# Designing a nanobody against a cyanobacterial YkuD domain protein

The target is a YkuD domain-containing protein from unclassified Cyanobacteriota.

Target sequence: MGMSYMLTFFMDLRPSNTLLEGRMILTKNGELIDIYRATSGSVGNQDRDDTDSKGRGAIPATMEVGLKNYWVETKAIPMPNKKGIEGNFYAIKPFTVSVGGVQRGDFGVHADANVPGSAGCIVLPPDGNGWKVFQERMRDISKEGVGRVPLQVVYW

Starting nanobody, numbered sequentially along the chain: EVQLVESGGGLVQPGGSLRLSCTASGMIYRILLMGWYRQAPGNQRELAATIYTGDQTLYADSVKGRFTISRDKNTVYLQMNSLKPEDTAVYYCHLLYLTRSGTAGFYWGQGTQVTVSS

Predicted starting complex, target first:
């Protein structure tokens, strides 16, 4: 297979009383396809030490949990009635990871449904076209027969 | 402005080894990935190897097990072992990076010739 997709989420985690914002990029064979505004974690909980904070902190870095990569499933799970998602959800695997002795999990990619940030999911802001384009890309990748895309989570 | 400086190409016999290097410099906030594409005469440019900011690597099937990509800060290396005549190509360093404003830049090097021949 000469076709390899990769998602990379990154953010400068630090103490802040405002919502920090990072980026997620999609590449194919090392070439940039899209760049999205994205964040993970909630206001006040986006410090480097917060990745072991259940329900509040950013998704733990790939290396912090001993993974080669997470995976993003390219087929959406529709959650139109789920508060905070209210639309498509793209599951992140594995379901559970351990960081600092704390179990965290149930991560996914979805839109930031008017409440800034998340409990750990990677969320794209509702303004602009980023969320729409992300969904189109996941659908296109799924149509190619690719069920999941490796995801790296990097905090510098 | 961003610059890529490549080195390490040359002529080698089949079964031989070469080590390519490429250093990125300039106004780079974060490197997202670096790597190598190659282009043989009459062919499209194709991926050889990429290393991502989280140290995940990606190799073309044709080079797996023979090539090893690594990075030290702003310098990427490609160790090429067990070279075959079909590895003959111009090897281009490539870089994807962020500026502090959050925009992305993508750059190619000038290329370095690798020739594998008896």
């Amino acid at each position: 297979m000469g076709m390899s997709y990769m998602l990379t989420f990154f953010m400068d985690l630090r103490p802040s009383n405002t919502l920090l914002e990072g980026r997620m990029i999609l590449t194919k064979n090392g070439e940039l396809i899209d760049i999205y505004r994205a964040t993970s974690g909630s206001v006040g909980n986006q410090d480097r030490d917060d990745t072991d904070s259940k329900g509040r902190g950013a998704i733990p870095a790939t290396m912090e949990v001993g993974l080669k990569n997470y995976w993003v499933e390219t087929k959406a799970i529709p959650m139109p009635n789920k508060k905070g998602i209210e639309g498509n959800f793209y599951a992140i695997k594995p379901f559970t990871v351990s960081v600092g002795g704390v179990q965290r999990g149930d991560f996914g990619v979805h839109a930031d449904a008017n409440v800034p940030g998340s409990a750990g999911c990677i969320v794209l802001p509702p303004d602009g076209n980023g969320w729409k384009v992300f969904q189109e890309r996941m659908r296109d990748i799924s149509k190619e027969g690719v069920g999941r895309v490796p995801l790296q989570v990097v905090y510098w | 402005e961003v610059q890529l400086v490549e080195s390490g190409g040359g002529l080698v016999q089949p079964g031989g080894s070469l080590r390519l290097s490429c250093t990125a410099s300039g106004m780079i906030y974060r490197i997202l990935l670096m790597g190598w594409y190659r282009q043989a005469p009459g062919n499209q440019r194709e991926l050889a190897a990429t290393i991502y900011t989280g140290d995940q690597t990606l190799y073309a099937d044709s080079v797996k097990g023979r090539f090893t990509i690594s990075r030290d800060k702003n310098t990427v290396y490609l160790q090429m072992n067990s070279l075959k005549p079909e590895d003959t190509a111009v090897y281009y360093c490539h870089l994807l990076y962020l500026t502090r404003s959050g925009t992305a830049g993508f750059y190619w090097g000038q290329g370095t010739q690798v020739t594998v021949s008896s």

All structures and binding effects described here are computed, not observed in an experiment.

## CDR2 and neighbouring CDR1

The binder's T50, in CDR2, only grazes target G30. Is T50S bad news for predicted binding? No, it is neutral news. Serine makes no lasting contact with the target, so the lost methyl group probably contributes little. The starting design stays.

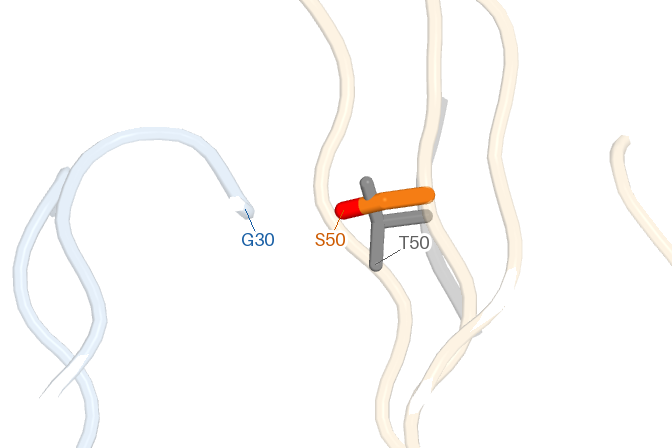
T50S near target G30, with the old side chain gray, the new one orange and the target blue. The close-ups each come from a single predicted structure, whose polar contacts are dashed; the text follows the consensus of the predictions, so the two can differ.

Also in CDR2, T53 rests against target V154. Is predicted binding worse or better with T53I? Better. Isoleucine keeps V154 and reaches target W156, which the binder's L32 stops touching. The backbone of binder G102 also gains a hydrogen bond to target R23. Exchanging a hydroxyl for more hydrocarbon likely suits this nonpolar patch. T53I is carried forward.

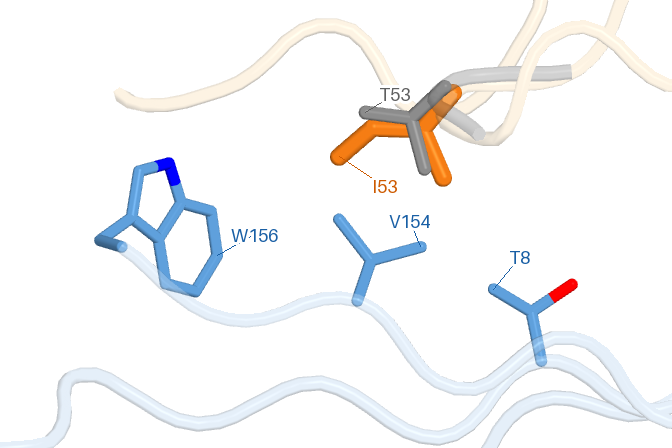
T53I beside target T8, V154 and W156.

The binder's L32, in CDR1, lies against target F10 and I25. Would L32I tighten or loosen the modelled grip? Neither, likely. Isoleucine touches the same pair, suggesting that either branching pattern fits. Leucine stays.

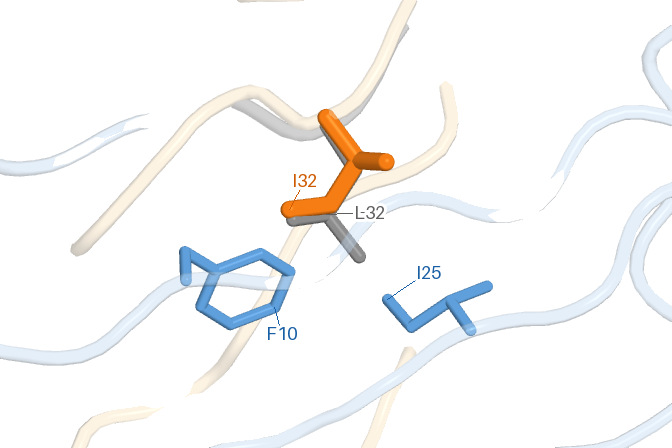
L32I with target F10 and I25.

In CDR2, L58 sits against target S4 and N29. Would you expect L58I to destabilise the complex? Yes, it is predicted to be less stable. Isoleucine merely brushes target S4 and M6 and loses N29, although binder Y52 gains packing against target T27. Branching closer to the backbone seems to fit poorly here, so leucine stays.

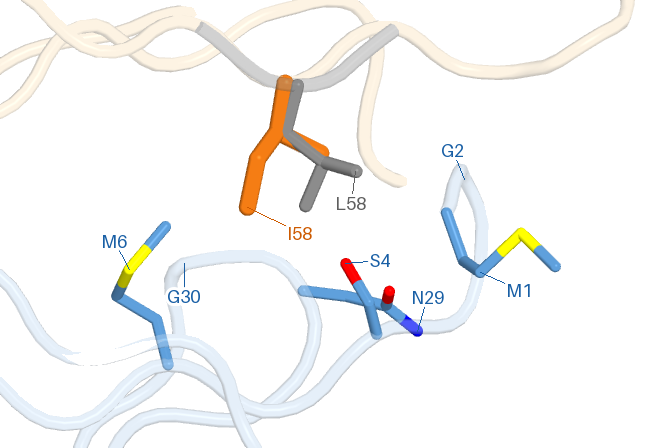
L58I near target S4, M6, N29 and G30.

The next step pairs I53Y with Q56F in CDR2. I53 contacts target V154 and W156, while Q56 lies against target M6, K68 and Q152 and hydrogen-bonds to N69. Is this variant a worse binder than the best design so far? Yes, it is predicted to be worse.

The binder shifts position. Y53 meets target Y155 and W156, and F56 meets T62, M63, K68 and Q152, with no bond to N69. Binder R30 gains a salt bridge to target D12, but binder Y37 loses its hydrogen bond to the backbone of target N29. The rings may be too bulky for the earlier fit, though neither can be blamed alone. Both are dropped.

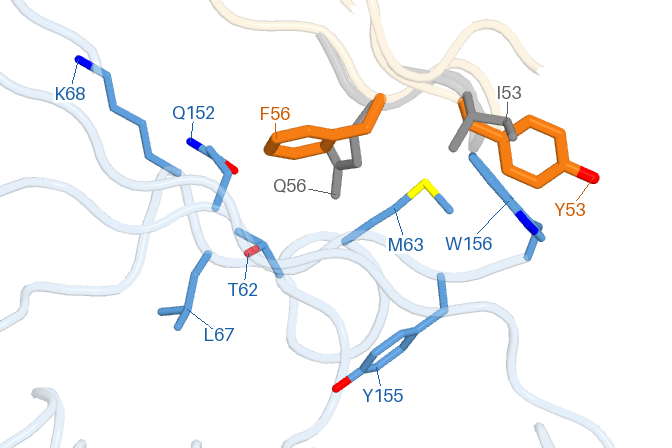
I53Y and Q56F, with the old binder laid onto the new pose, near target T62, M63, K68, Q152, Y155 and W156.

## Facing target W156, L32, M6 and G30

R30 in CDR1 leans on target W156, and L96 in CDR3 on the target's L32. Does combining R30Q with L96A make a better binder? No, the prediction is a poorer one. Q30 hardly reaches W156, A96 has no stable contact, and the binder shifts, parting its L33 from target G30. Shortening both side chains probably removes useful packing, but their shares cannot be separated. Neither is kept.

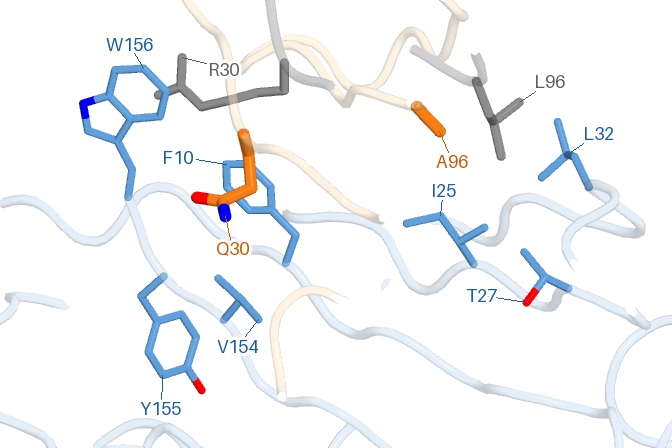
R30Q and L96A, with target residues including F10, I25, L32 and W156.

Y52 in CDR2 touches target M6 and hydrogen-bonds to T27, while Q56 contacts target M6, K68, N69 and Q152. Are Y52F and Q56N together bad news? Yes, predicted binding suffers greatly. F52 keeps M6 but has no hydroxyl for T27. The shorter N56 keeps M6 and Q152 but loses K68 and N69, and the bond from binder G102 to target R23 also disappears. The lost polar contacts plausibly matter, though this step cannot say which matters most. The pair is dropped.

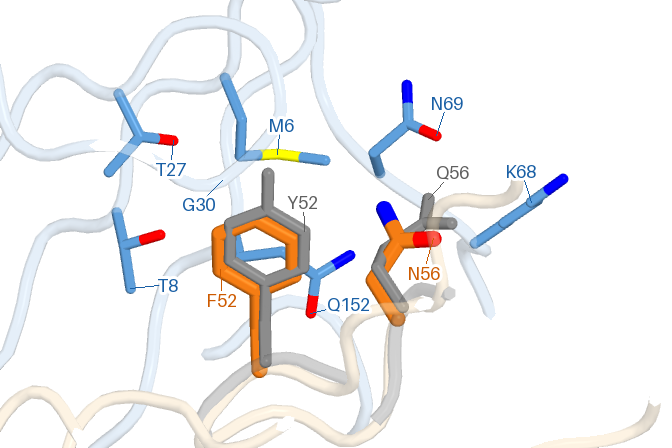
Y52F and Q56N near target M6, T27, K68, N69 and Q152.

L33 in CDR1 rests on target G30. Is computed binding worse or better with L33M? Worse. Methionine still touches G30, but framework residue L47 loses target N29. The longer side chain may disturb the fit against this target loop. L33M is not kept.

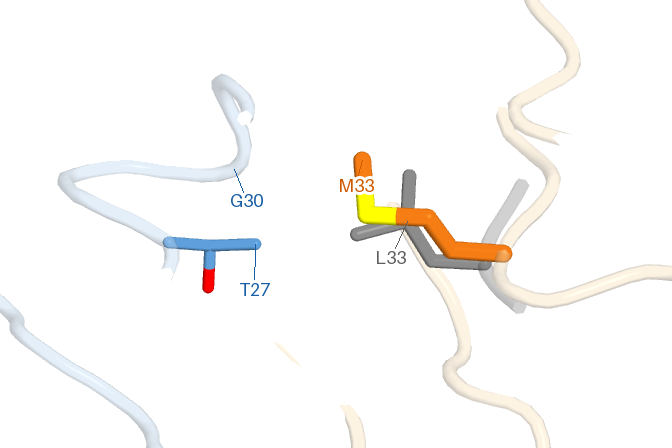
L33M beside target T27 and G30.

## Beside target K68 and N69

The binder's Q56 lies against target M6, K68 and Q152, with a hydrogen bond to N69. Would Q56E tighten or loosen the predicted grip? Loosen it, by a lot. No reliable bound arrangement emerges, so there are no new contacts to interpret. Glutamate has nearly the shape of glutamine, which suggests that the negative charge or the missing hydrogen-bond donor is the trouble. Glutamine stays.

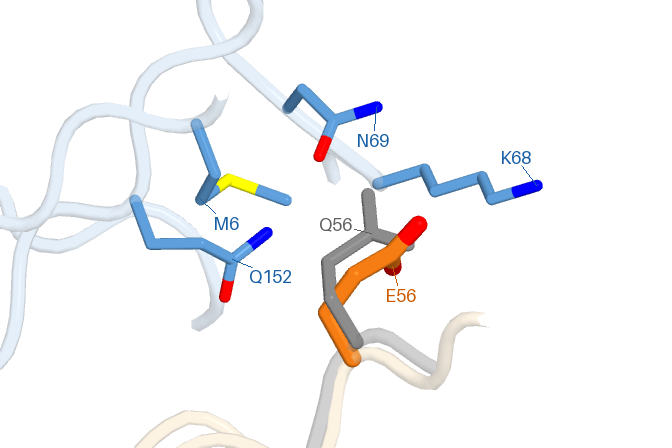
Q56E with target M6, K68, N69 and Q152.

Now Q56E comes with G102L in CDR3, where the glycine backbone hydrogen-bonds to target R23. Would you expect this pair to destabilise the complex relative to the best design so far? Yes, it is likely destabilised. E56 touches target M6 and forms a salt bridge with K68, but loses N69 and Q152. L102 lies against R23 without the backbone bond, and binder Y52 loses its bond to target T27. The drop is smaller than with Q56E alone, so leucine may partly compensate. Even with a salt bridge, the pair is not kept.

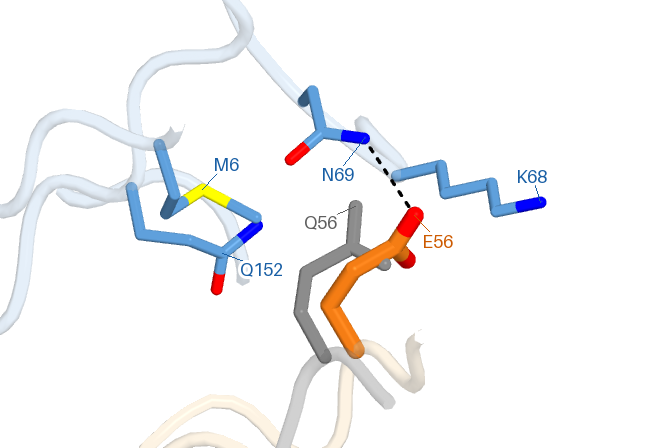
Q56E in the paired variant, near target M6, K68, N69 and Q152.

## CDR3 and the target's nonpolar face

The binder's L96 contacts the target's L32. Is the L96F variant worse at binding than the best design so far? Yes, it is predicted to be far worse. Phenylalanine touches the same residue, and binder Y52 gains packing against target T27, so the contacts do not explain the drop. The ring may be too large for the space. Leucine stays.

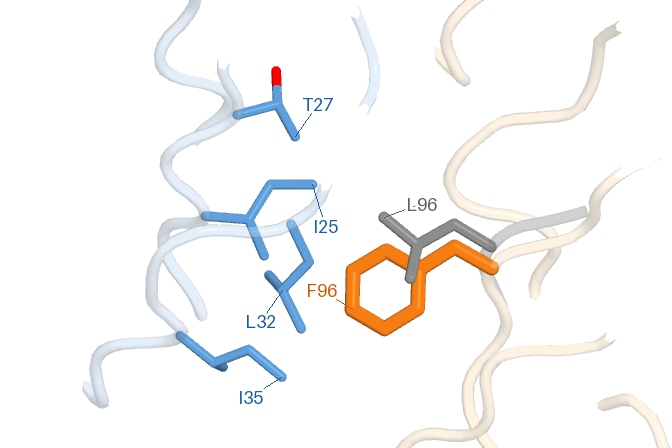
L96F among target I25, T27, L32 and I35.

Binder R30 leans on target W156, and the backbone of binder G102 bonds to target R23. Does combining R30I with G102L make a better binder? Yes, a far better one in the prediction.

I30 packs against both F10 and W156 of the target. L102 covers F10 and R23 and retains the backbone bond. In CDR2, the G54 backbone gains a hydrogen bond to target Q152 and Q56 settles against N69, while Y52 loses its bond to T27. Burying the F10 ring with two branched nonpolar side chains is a likely reason for the gain, although neither replacement is tested alone. Both are carried forward.

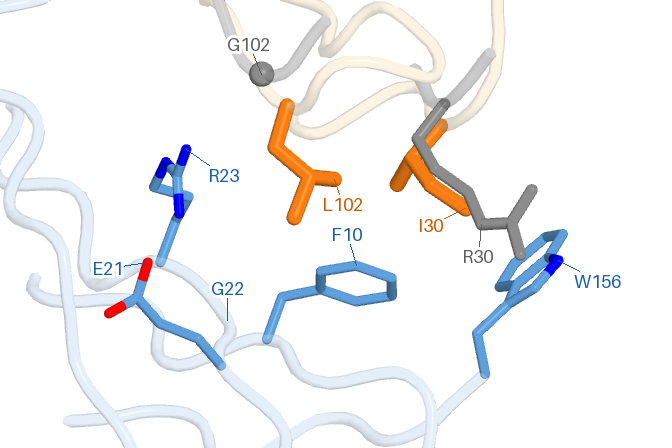
R30I and G102L around target F10, R23 and W156.

## The target's G30 loop and the CDR2 turn

Binder L33 rests on target G30, and binder Y52 on target M6. Are L33R and Y52P together bad news? Yes, predicted binding suffers badly, and the model cannot place the binder with confidence. Arginine may crowd the target loop, or proline may distort CDR2 while removing the aromatic contact. Both are dropped.

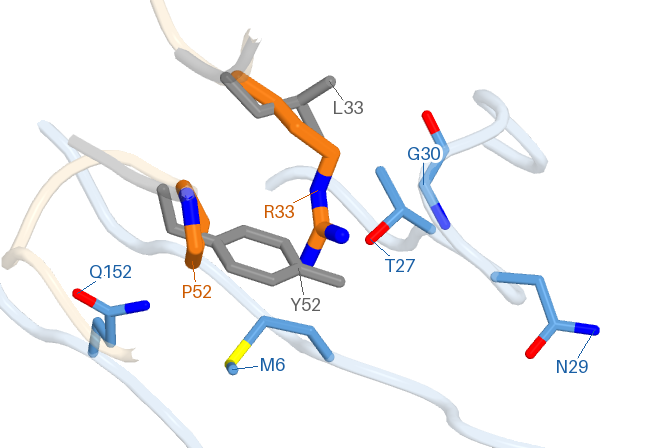
L33R and Y52P, laid onto the earlier design's pose, near target M6, T27, N29 and G30.

D55 in CDR2 only skims target Q152. Is predicted binding worse or better with D55G? Neither; it is about unchanged. Glycine skims Q152 too, while binder Q56 loses its packing against target N69. The aspartate side chain seems to add little, and the best design so far stands.

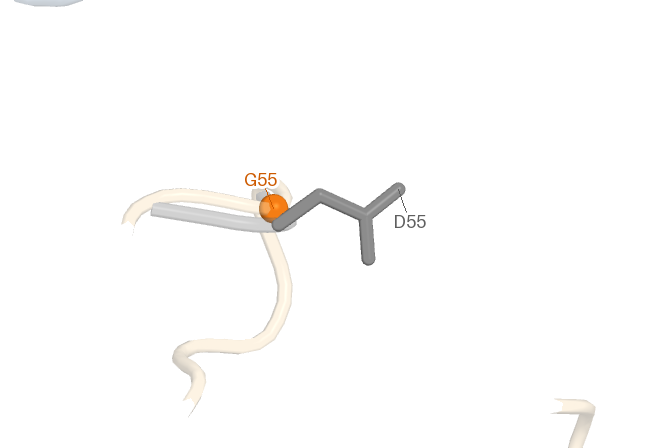
D55G, with no target residue close enough to be drawn.

Back in CDR1, L33 lies against target G30. Would L33N tighten or loosen the modelled grip? Tighten it. Asparagine keeps the contact and adds a hydrogen bond to the G30 backbone, and binder Y52 now bonds to that backbone too. Glycine leaves its backbone accessible, which probably rewards a compact polar partner over leucine or methionine. L33N is carried forward.

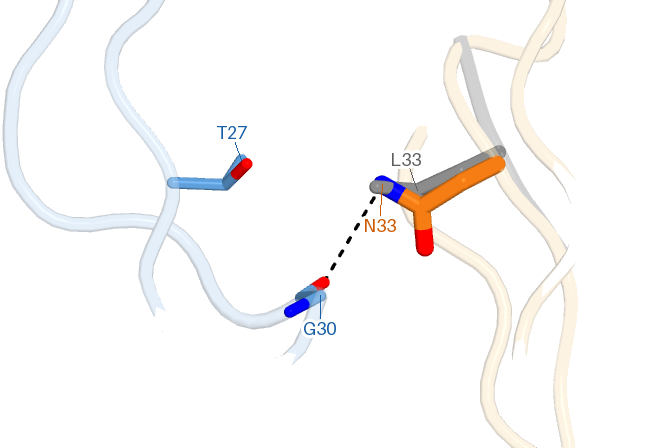
L33N beside target T27 and G30.

## What the target wants from a binder

The best design overall carries R30I, L33N, T53I and G102L. It is predicted to bind far better than the starting nanobody, with a confidently modelled interface.

Final sequence: EVQLVESGGGLVQPGGSLRLSCTASGMIYIILNMGWYRQAPGNQRELAATIYIGDQTLYADSVKGRFTISRDKNTVYLQMNSLKPEDTAVYYCHLLYLTRSLTAGFYWGQGTQVTVSS

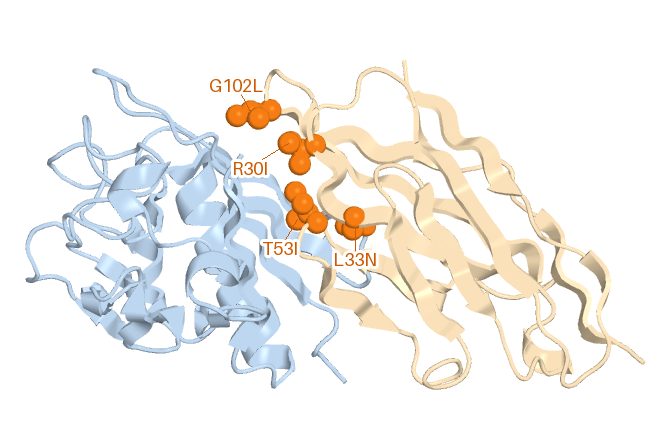
The final complex, with the target pale blue, the binder pale orange and the side chains that differ from the start as orange spheres.

The predictions favor nonpolar cover over target F10, I25, V154 and W156. The binder supplies it through I30, L32, I53, L98 and L102, along with the ring of Y29. Binder position 32 accepts leucine or isoleucine, whereas leucine is preferred at 58, against target S4 and N29, and at 96, against the target's L32.

Around this patch, they favor neutral hydrogen-bonding side chains. The binder's N33 and Y52 bond to the backbone of target G30, its Y37 to the backbone of N29, and its Q56 to N69 and the backbone of K68. Binder positions 50 and 55 tolerate the smaller residues tried.

The replacements to avoid on predicted binding are Q56E, L96F, L58I and L33M. The pairs I53Y with Q56F, R30Q with L96A, Y52F with Q56N, and L33R with Y52P are also disfavored, though their members are not judged separately.